Redesigning a nanobody against a type VI secretion system protein

The target was a type VI secretion system protein from Pseudomonadota.

Target sequence: MAFPFFFRREAARRTAVKRVVAAMVCASLAACASLPARKETADLIVKIKVSEGANPDEHQRPAPVMVRLYELKSAGAFENADFFTLQSDSRKVLGDDAIATDEFVMRPGDTRDIHRRADSAGTSVGVLVGYRELGKSVWRAVHKLRPAPEDAWYRAFTPRTKIKLNVDVGQQTVTITELE

Starting nanobody, numbered sequentially along the chain: QVQLQESGGGLVQAGGSLRLSCAASGGTFSTLNMAWFRQAPGKAREFAAGIDGSDGTTDYEDSVKGRFTISRDNAKNTMYLQMNSLKPEDTAVYYCAAYDDRSGWFSSGSDRFDYWGKGTQVTVSS

Computed backbone of the complex, before any changes:
Amino acid sequence: MAFPFFFRREAARRTAVKRVVAAMVCASLAACASLPARKETADLIVKIKVSEGANPDEHQRPAPVMVRLYELKSAGAFENADFFTLQSDSRKVLGDDAIATDEFVMRPGDTRDIHRRADSAGTSVGVLVGYRELGKSVWRAVHKLRPAPEDAWYRAFTPRTKIKLNVDVGQQTVTITELE
Amino acid sequence: QVQLQESGGGLVQAGGSLRLSCAASGGTFSTLNMAWFRQAPGKAREFAAGIDGSDGTTDYEDSVKGRFTISRDNAKNTMYLQMNSLKPEDTAVYYCAAYDDRSGWFSSGSDRFDYWGKGTQVTVSS
């Protein structure tokens, strides 16, 4: 009877087509799963402003001041170290906690815009200010960063988070404020 | 010591495009933070666009965002500035600038930049 052979050949072709379509769908899903997951890290945007009255000398005249910026893996060592240890050799006390460091001298009234793509291990931004009157000064500030989102394949399609920090170098006190 | 040489400036009509090039010699190109600064007549030199040496992140001054694109070619030791939709306000001497990326932070402050080109004139006619 010709119908059984004809129907079996048509069923086999439909099964083969369904297998090819299923394989193509599976390969498409596997390709999506294999897309590089973008590690979600924030862009750190830091504005440093030194007040007109910053770092006064013995005659109450404002003076240039050293400002050092850190991305930190952990804040503990930075928060507990004394000024001179941090100033002279911060790698010795911070070790791997200091992910990235920059330093510059700023004059009263200066501003500076700085950016960095945050490290996935970074938890905090630290600022060290070389005030002349250390005993009267708050020469250190730390700001805890929001946790990095977990990696996901869809991160390749989303805008990177921006963390905007304002570093205010006052007369004898430094502060860090997150802006939104 | 790093030496920088700009090229590609010239006269263009408003709405037109130019590509500036900055060829670098000496030093290690792949570790440089690089930028374009511009100085219009009677104005201070200002940051226009920068590219981070460590990860290639770019930064733009607000007035050029979406119109200018900074890029680099490490094989040719050359940085580029593609300038589209040019306006008469873009008329300036454009300077290539660089400094060694040792910190992992990018600064747009002109005082941070150690190496400077001699500049190339861009003139945009209305």

All structures and outcomes here were predicted by computer, and binding was never measured.

Round 1 combined p.Trp105Leu and p.Phe106Trp in the nanobody's CDR3. Trp105 lay against target Leu44, Leu69, Glu71, Ala100 to Asp102, Ile114 and Arg116, and hydrogen bonded to the Ala100 backbone. Phe106 rested on target His115, with a hydrogen bond between their backbones. The pair was predicted to impair binding severely, and no reliable pose emerged. Leucine lacks the indole's broad face and NH donor, while tryptophan might have crowded position 106; either could have been responsible.

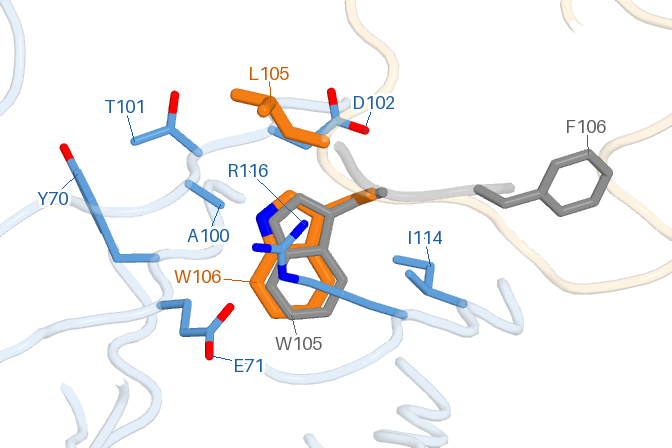
The p.Trp105Leu and p.Phe106Trp replacements near target Glu71, Asp102, Ile114 and Arg116, with old side chains gray, new ones orange and target residues blue. Here and below, any dashes link polar atoms that lie close in one sampled model; only those that persist from model to model count as bonds in the text.

Round 2 tried p.Asp111Tyr on the starting design, at a CDR3 residue that formed a salt bridge with target Arg112. This was expected to hurt badly. The model could not place the nanobody with confidence, plausibly because a bulky, neutral ring could not supply the charge that paired with the arginine.

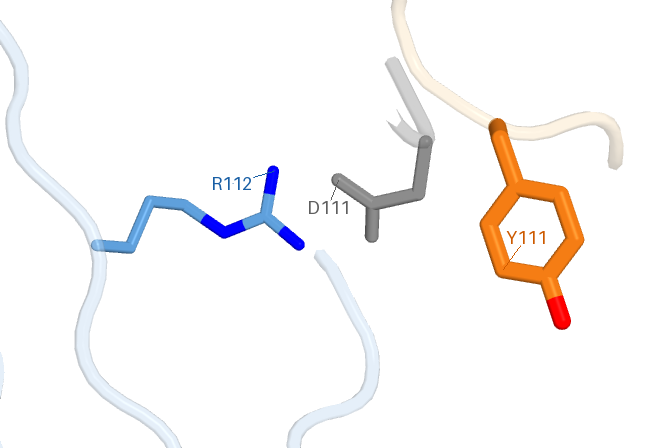
The p.Asp111Tyr replacement beside target Arg112.

Round 3 made p.Ser107Asp in CDR3, where the serine hydrogen bonded to target Arg112. It was predicted to improve binding and became the running best. The aspartate formed a salt bridge with that arginine and touched target Asp102 and Ile114, while the nanobody's own Arg112 gained a hydrogen bond to the target's Glu103 backbone. The new charge pairing apparently outweighed any repulsion from nearby Asp102.

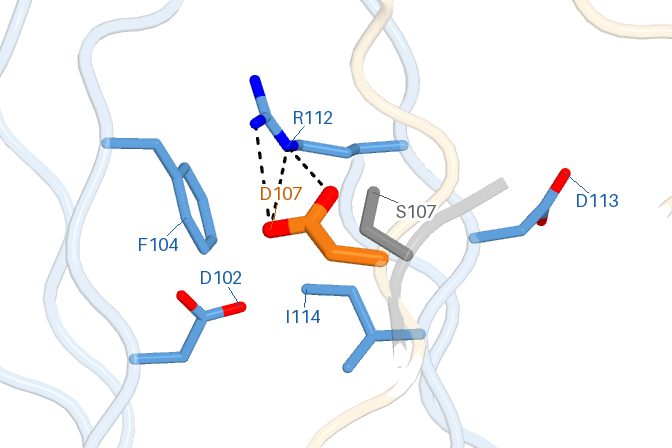
The p.Ser107Asp replacement among target Asp102, Arg112 and Ile114.

In round 4, p.Thr57Ser in CDR2 accompanied p.Phe106Pro. Both original residues leaned on target His115. Together the replacements were expected to hurt greatly, and the complex became uncertain. Proline has no backbone NH and bends a strand, so it may have disrupted the backbone pairing with His115, but the threonine's lost methyl group was not tested separately.

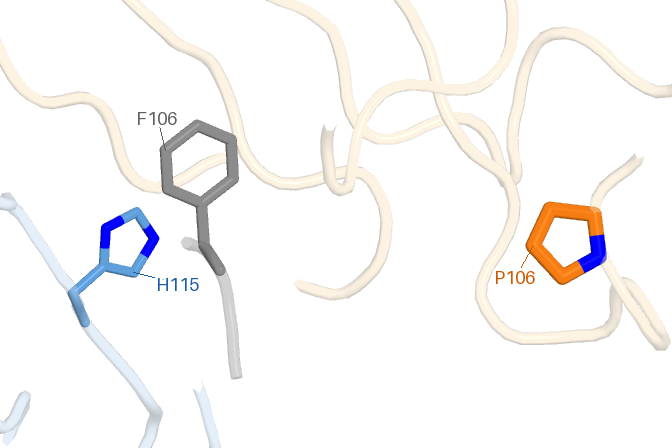
The p.Phe106Pro replacement next to target His115.

Round 5 introduced p.Asp111Gly at the aspartate bridging to target Arg112. Binding was predicted to be heavily impaired, with no dependable pose. Since both a large and a tiny neutral residue had fared poorly here, the missing negative charge was a likelier cause than size.

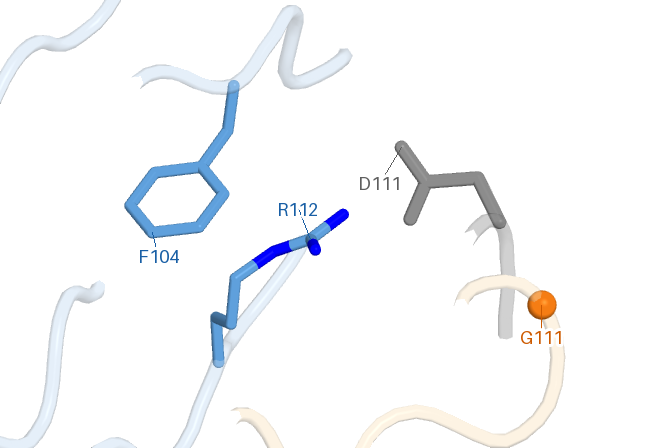
The p.Asp111Gly replacement with target Phe104 and Arg112.

Round 6 paired p.Trp105Phe with p.Phe106Pro. The tryptophan covered the target patch around Leu69, Ile114 and Arg116, and the phenylalanine ran alongside His115. The combination was expected to do major harm, and it gave no trustworthy complex. Because the proline had also been present in round 4, this did not show whether a smaller aromatic ring could serve at 105.

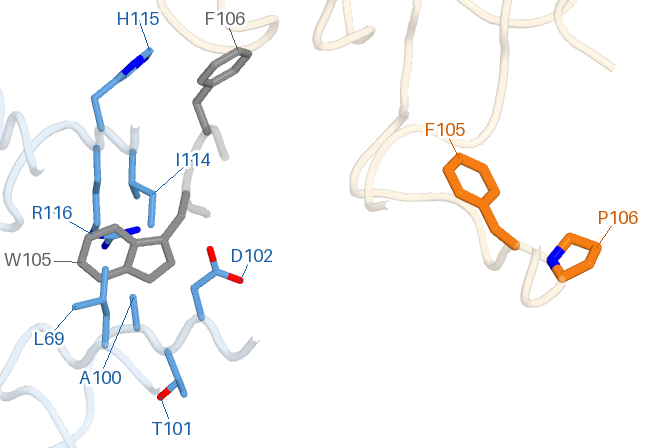
The p.Trp105Phe and p.Phe106Pro replacements with target Leu69, Ile114, His115 and Arg116.

Round 7 brought p.Asp52Glu and p.Ser103Asn. In CDR2, Asp52 touched and hydrogen bonded to target His115; in CDR3, Ser103 only grazed target Ala100 to Asp102 and Arg116. The prediction was for greatly impaired binding, without a settled pose. A longer acid might have misplaced the histidine hydrogen bond, though the asparagine could equally have contributed.

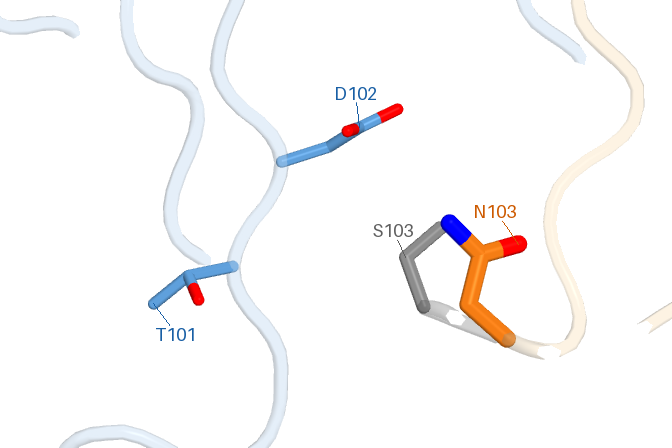
The p.Ser103Asn replacement near target Thr101 and Asp102.

Round 8 tested p.Gly104Asp with p.Ser108Gln, both in CDR3. Gly104 hydrogen bonded through its backbone to target Arg116. Ser108 sat against target Asp113, pairing backbone to backbone and also hydrogen bonding to that backbone through its side chain. These replacements were expected to hurt sharply, and the binding position was left unresolved. Either larger side chain could have prevented the close approach that backbone bonds require.

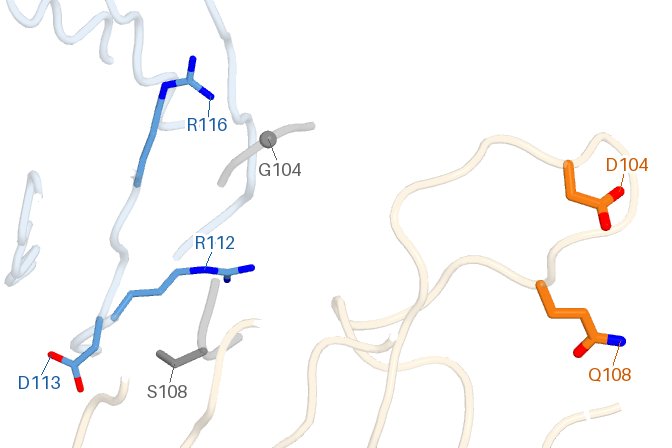
The p.Ser108Gln and p.Gly104Asp replacements with target Arg112, Asp113 and Arg116.

Round 9 was p.Ser103Gly, at the serine that brushed target Ala100 to Asp102 and Arg116. Predicted binding was essentially unchanged, and the round 3 design remained the running best. Glycine kept only a faint contact with Arg116, suggesting that the serine side chain had contributed little.

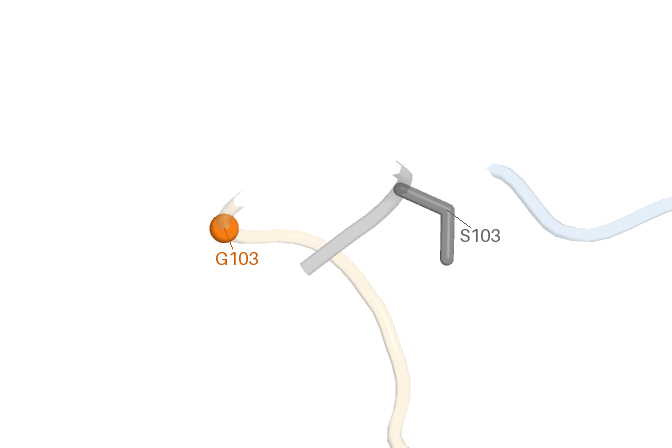
The p.Ser103Gly replacement, with no target residue close enough to be drawn.

Round 10 applied p.Thr57Ile to the CDR2 threonine resting on target His115. This was expected to help a great deal, and it joined Asp107 in the running best. Isoleucine kept the histidine contact and reached target Asp43 and Arg117, while nanobody Phe47 and Asp59 settled against target Asp113. Still branched like threonine but longer and nonpolar, it probably covered the histidine ring and neighboring side-chain carbons more fully.

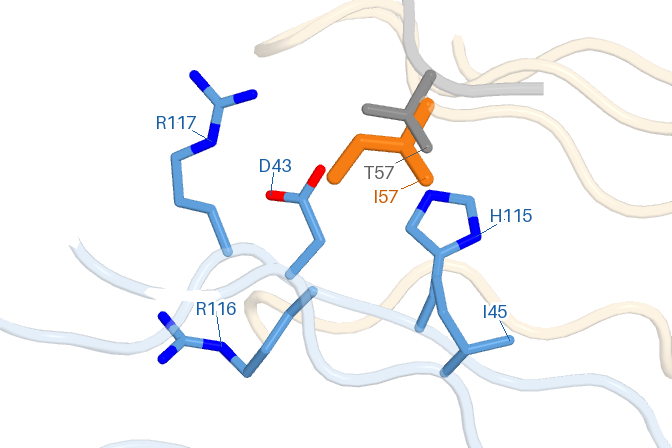
The p.Thr57Ile replacement among target Asp43, Ile45, His115 and Arg117.

Round 11 added p.Gly109Ser, at a CDR3 glycine that only skimmed target Arg112. It was predicted to impair binding and was not kept. Serine did touch and hydrogen bond to that arginine, and nanobody Ser103 gained a hydrogen bond to target Asp102. However, nanobody Phe47 and Asp52 lost their packing on target Asp113 and His115 respectively, and nanobody Asp55 lost a salt bridge to target Arg117. The local gain seemed to shift the nanobody at the expense of its framework and CDR2 contacts.

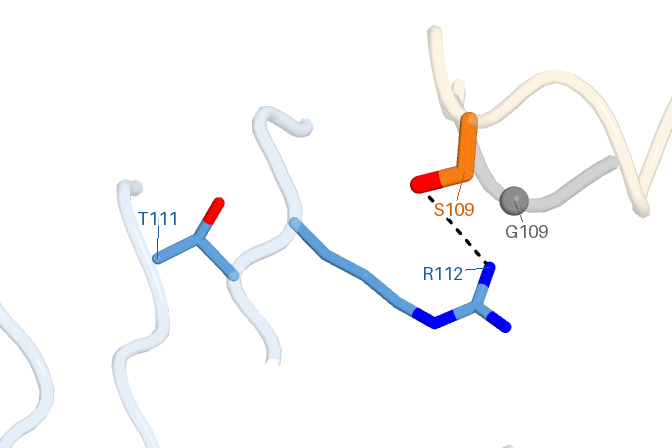
The p.Gly109Ser replacement beside target Thr111 and Arg112.

Round 12 combined p.Ser103Asn and p.Trp105Asp. The serine now lay against target Asp102, and the tryptophan spanned its broad patch from Leu44 and Leu69 to Ile114 and Arg116. A large impairment of binding was predicted, with no convincing pose. A small acid would have left those hydrophobic residues uncovered and sat near target Glu71 and Asp102, although the asparagine again prevented a firm attribution.

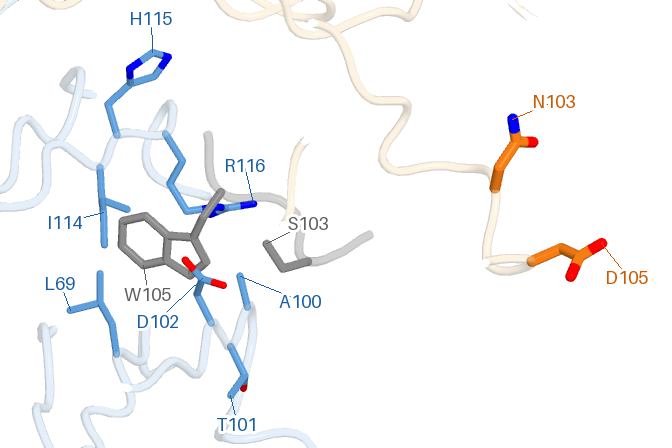
The p.Trp105Asp and p.Ser103Asn replacements with target Leu69, Asp102, Ile114 and Arg116.

Round 13 made p.Asp107Leu, at the residue that bridged to target Arg112 and touched Asp102 and Ile114. The replacement was expected to hurt severely, and the model found no clear complex. Serine had been tolerated here and aspartate preferred, so the site probably needed a compact polar partner for the arginine.

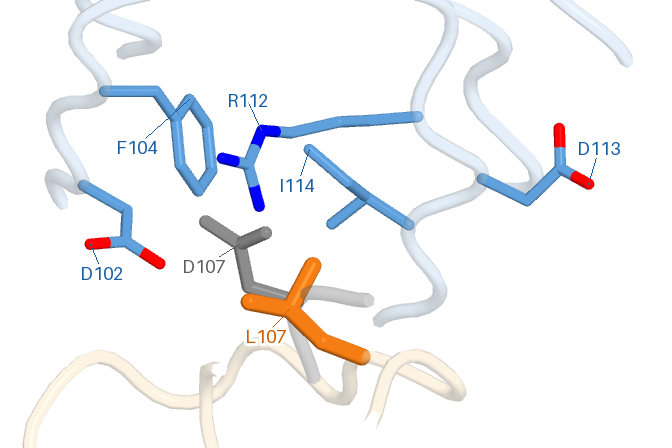
The p.Asp107Leu replacement among target Asp102, Arg112 and Ile114.

Round 14 tried p.Ser103Arg where the serine met target Asp102. Binding was predicted to be impaired, so the round 10 design stayed the running best. The arginine did form a salt bridge with Asp102, and the contacts did not explain the outcome. One possibility was redundancy, since nanobody Arg112 already paired with that acid.

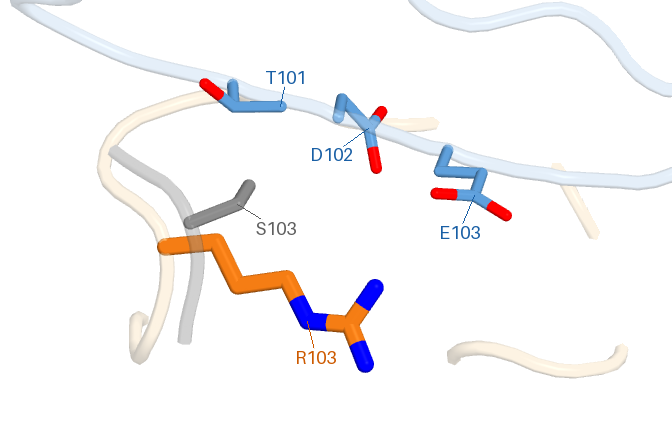
The p.Ser103Arg replacement near target Thr101, Asp102 and Glu103.

Round 15 introduced p.Gly104Phe at the glycine whose backbone bonded to target Arg116. This alone was expected to do great harm, and no credible pose remained. Together with round 8, it suggested that the position lacked room for a side chain or needed a backbone shape that glycine adopts easily.

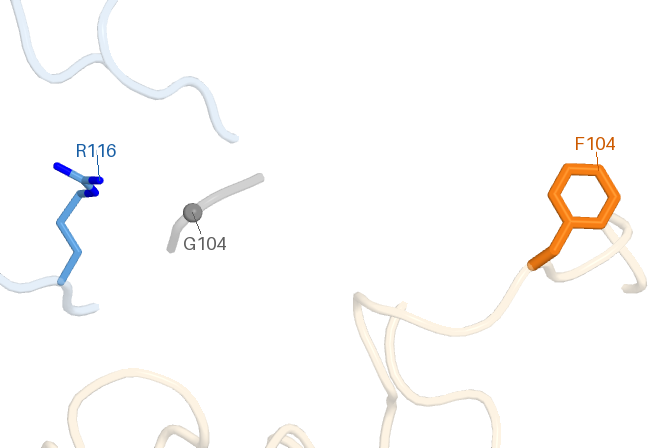
The p.Gly104Phe replacement beside target Arg116.

Round 16 tested p.Phe106Thr, at the residue that lay on target His115 and paired with its backbone. The model predicted strongly impaired binding and could not settle on a complex. Threonine can make the same backbone bond, so the phenyl ring itself probably mattered, whether for covering the histidine or for supporting the loop. The earlier tryptophan and proline variants were consistent with a need for that particular shape.

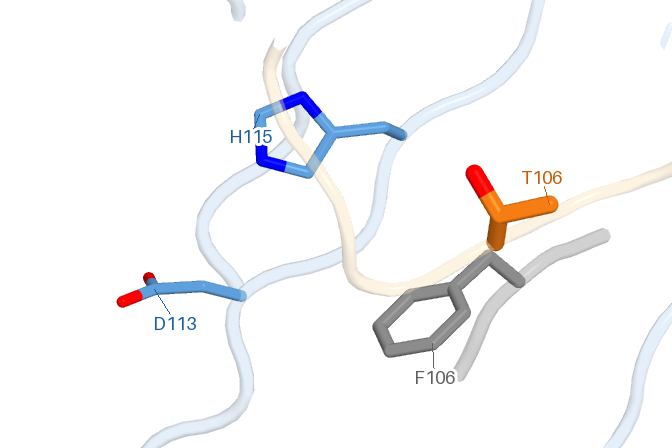
The p.Phe106Thr replacement with target Asp113 and His115.

Round 17 paired p.Ser103Thr with p.Asp111Glu. The serine touched target Asp102, and the aspartate bridged to target Arg112. The pair was expected to help and became the running best. Glutamate preserved the salt bridge, threonine made only glancing contact with target Ala100 to Asp102, and nanobody framework Asp62 gained a salt bridge with target Lys49. The longer acid may have allowed a better seating, but neither replacement could be credited alone.

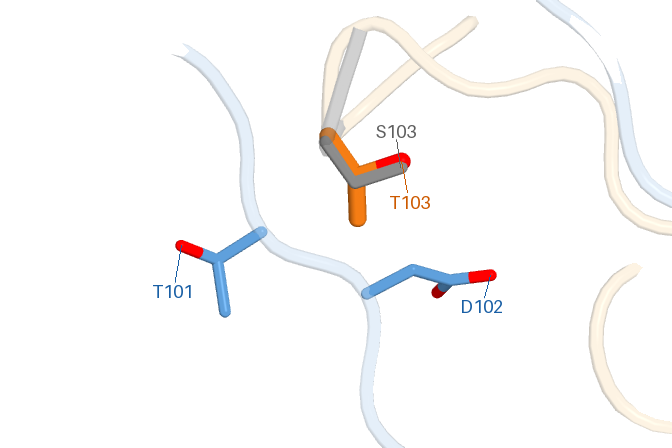
The p.Ser103Thr replacement near target Thr101 and Asp102.

The best design overall carried p.Thr57Ile, p.Ser103Thr, p.Ser107Asp and p.Asp111Glu. It was predicted to bind far better than the starting nanobody, with a confidently modelled interface.

Final nanobody: QVQLQESGGGLVQAGGSLRLSCAASGGTFSTLNMAWFRQAPGKAREFAAGIDGSDGITDYEDSVKGRFTISRDNAKNTMYLQMNSLKPEDTAVYYCAAYDDRTGWFDSGSERFDYWGKGTQVTVSS

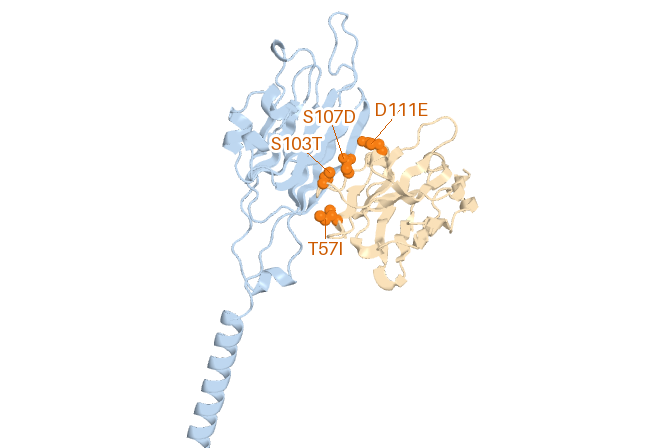
The final complex, with the target pale blue, the nanobody pale orange and side chains that differ from the start as orange spheres.

Overall, the predictions favored a CDR3 that ran along the target strand from Arg112 to Arg116, held by backbone hydrogen bonds from nanobody Gly104, Phe106 and Ser108. They favored glycine at 104, phenylalanine at 106 and the broad Trp105 over target Leu69 and Ile114, although Trp105 and Ser108 were only ever replaced in pairs. Target Arg112 was best met by acids, with aspartate at nanobody position 107 and aspartate or glutamate at 111. In CDR2, the largest predicted gain came from hydrophobic, branched Ile57 over target His115 and Arg117, supported by nanobody Asp52, Asp55 and Asp59. Small residues suited nanobody position 103, and glycine was preferred to serine at 109.

The predictions argued against removing either acid facing target Arg112, adding bulk at nanobody position 104, or giving up the rings at 105 and 106. They also cautioned against pursuing an extra polar contact for its own sake: Ser109 and Arg103 each made one, yet both were expected to hurt binding.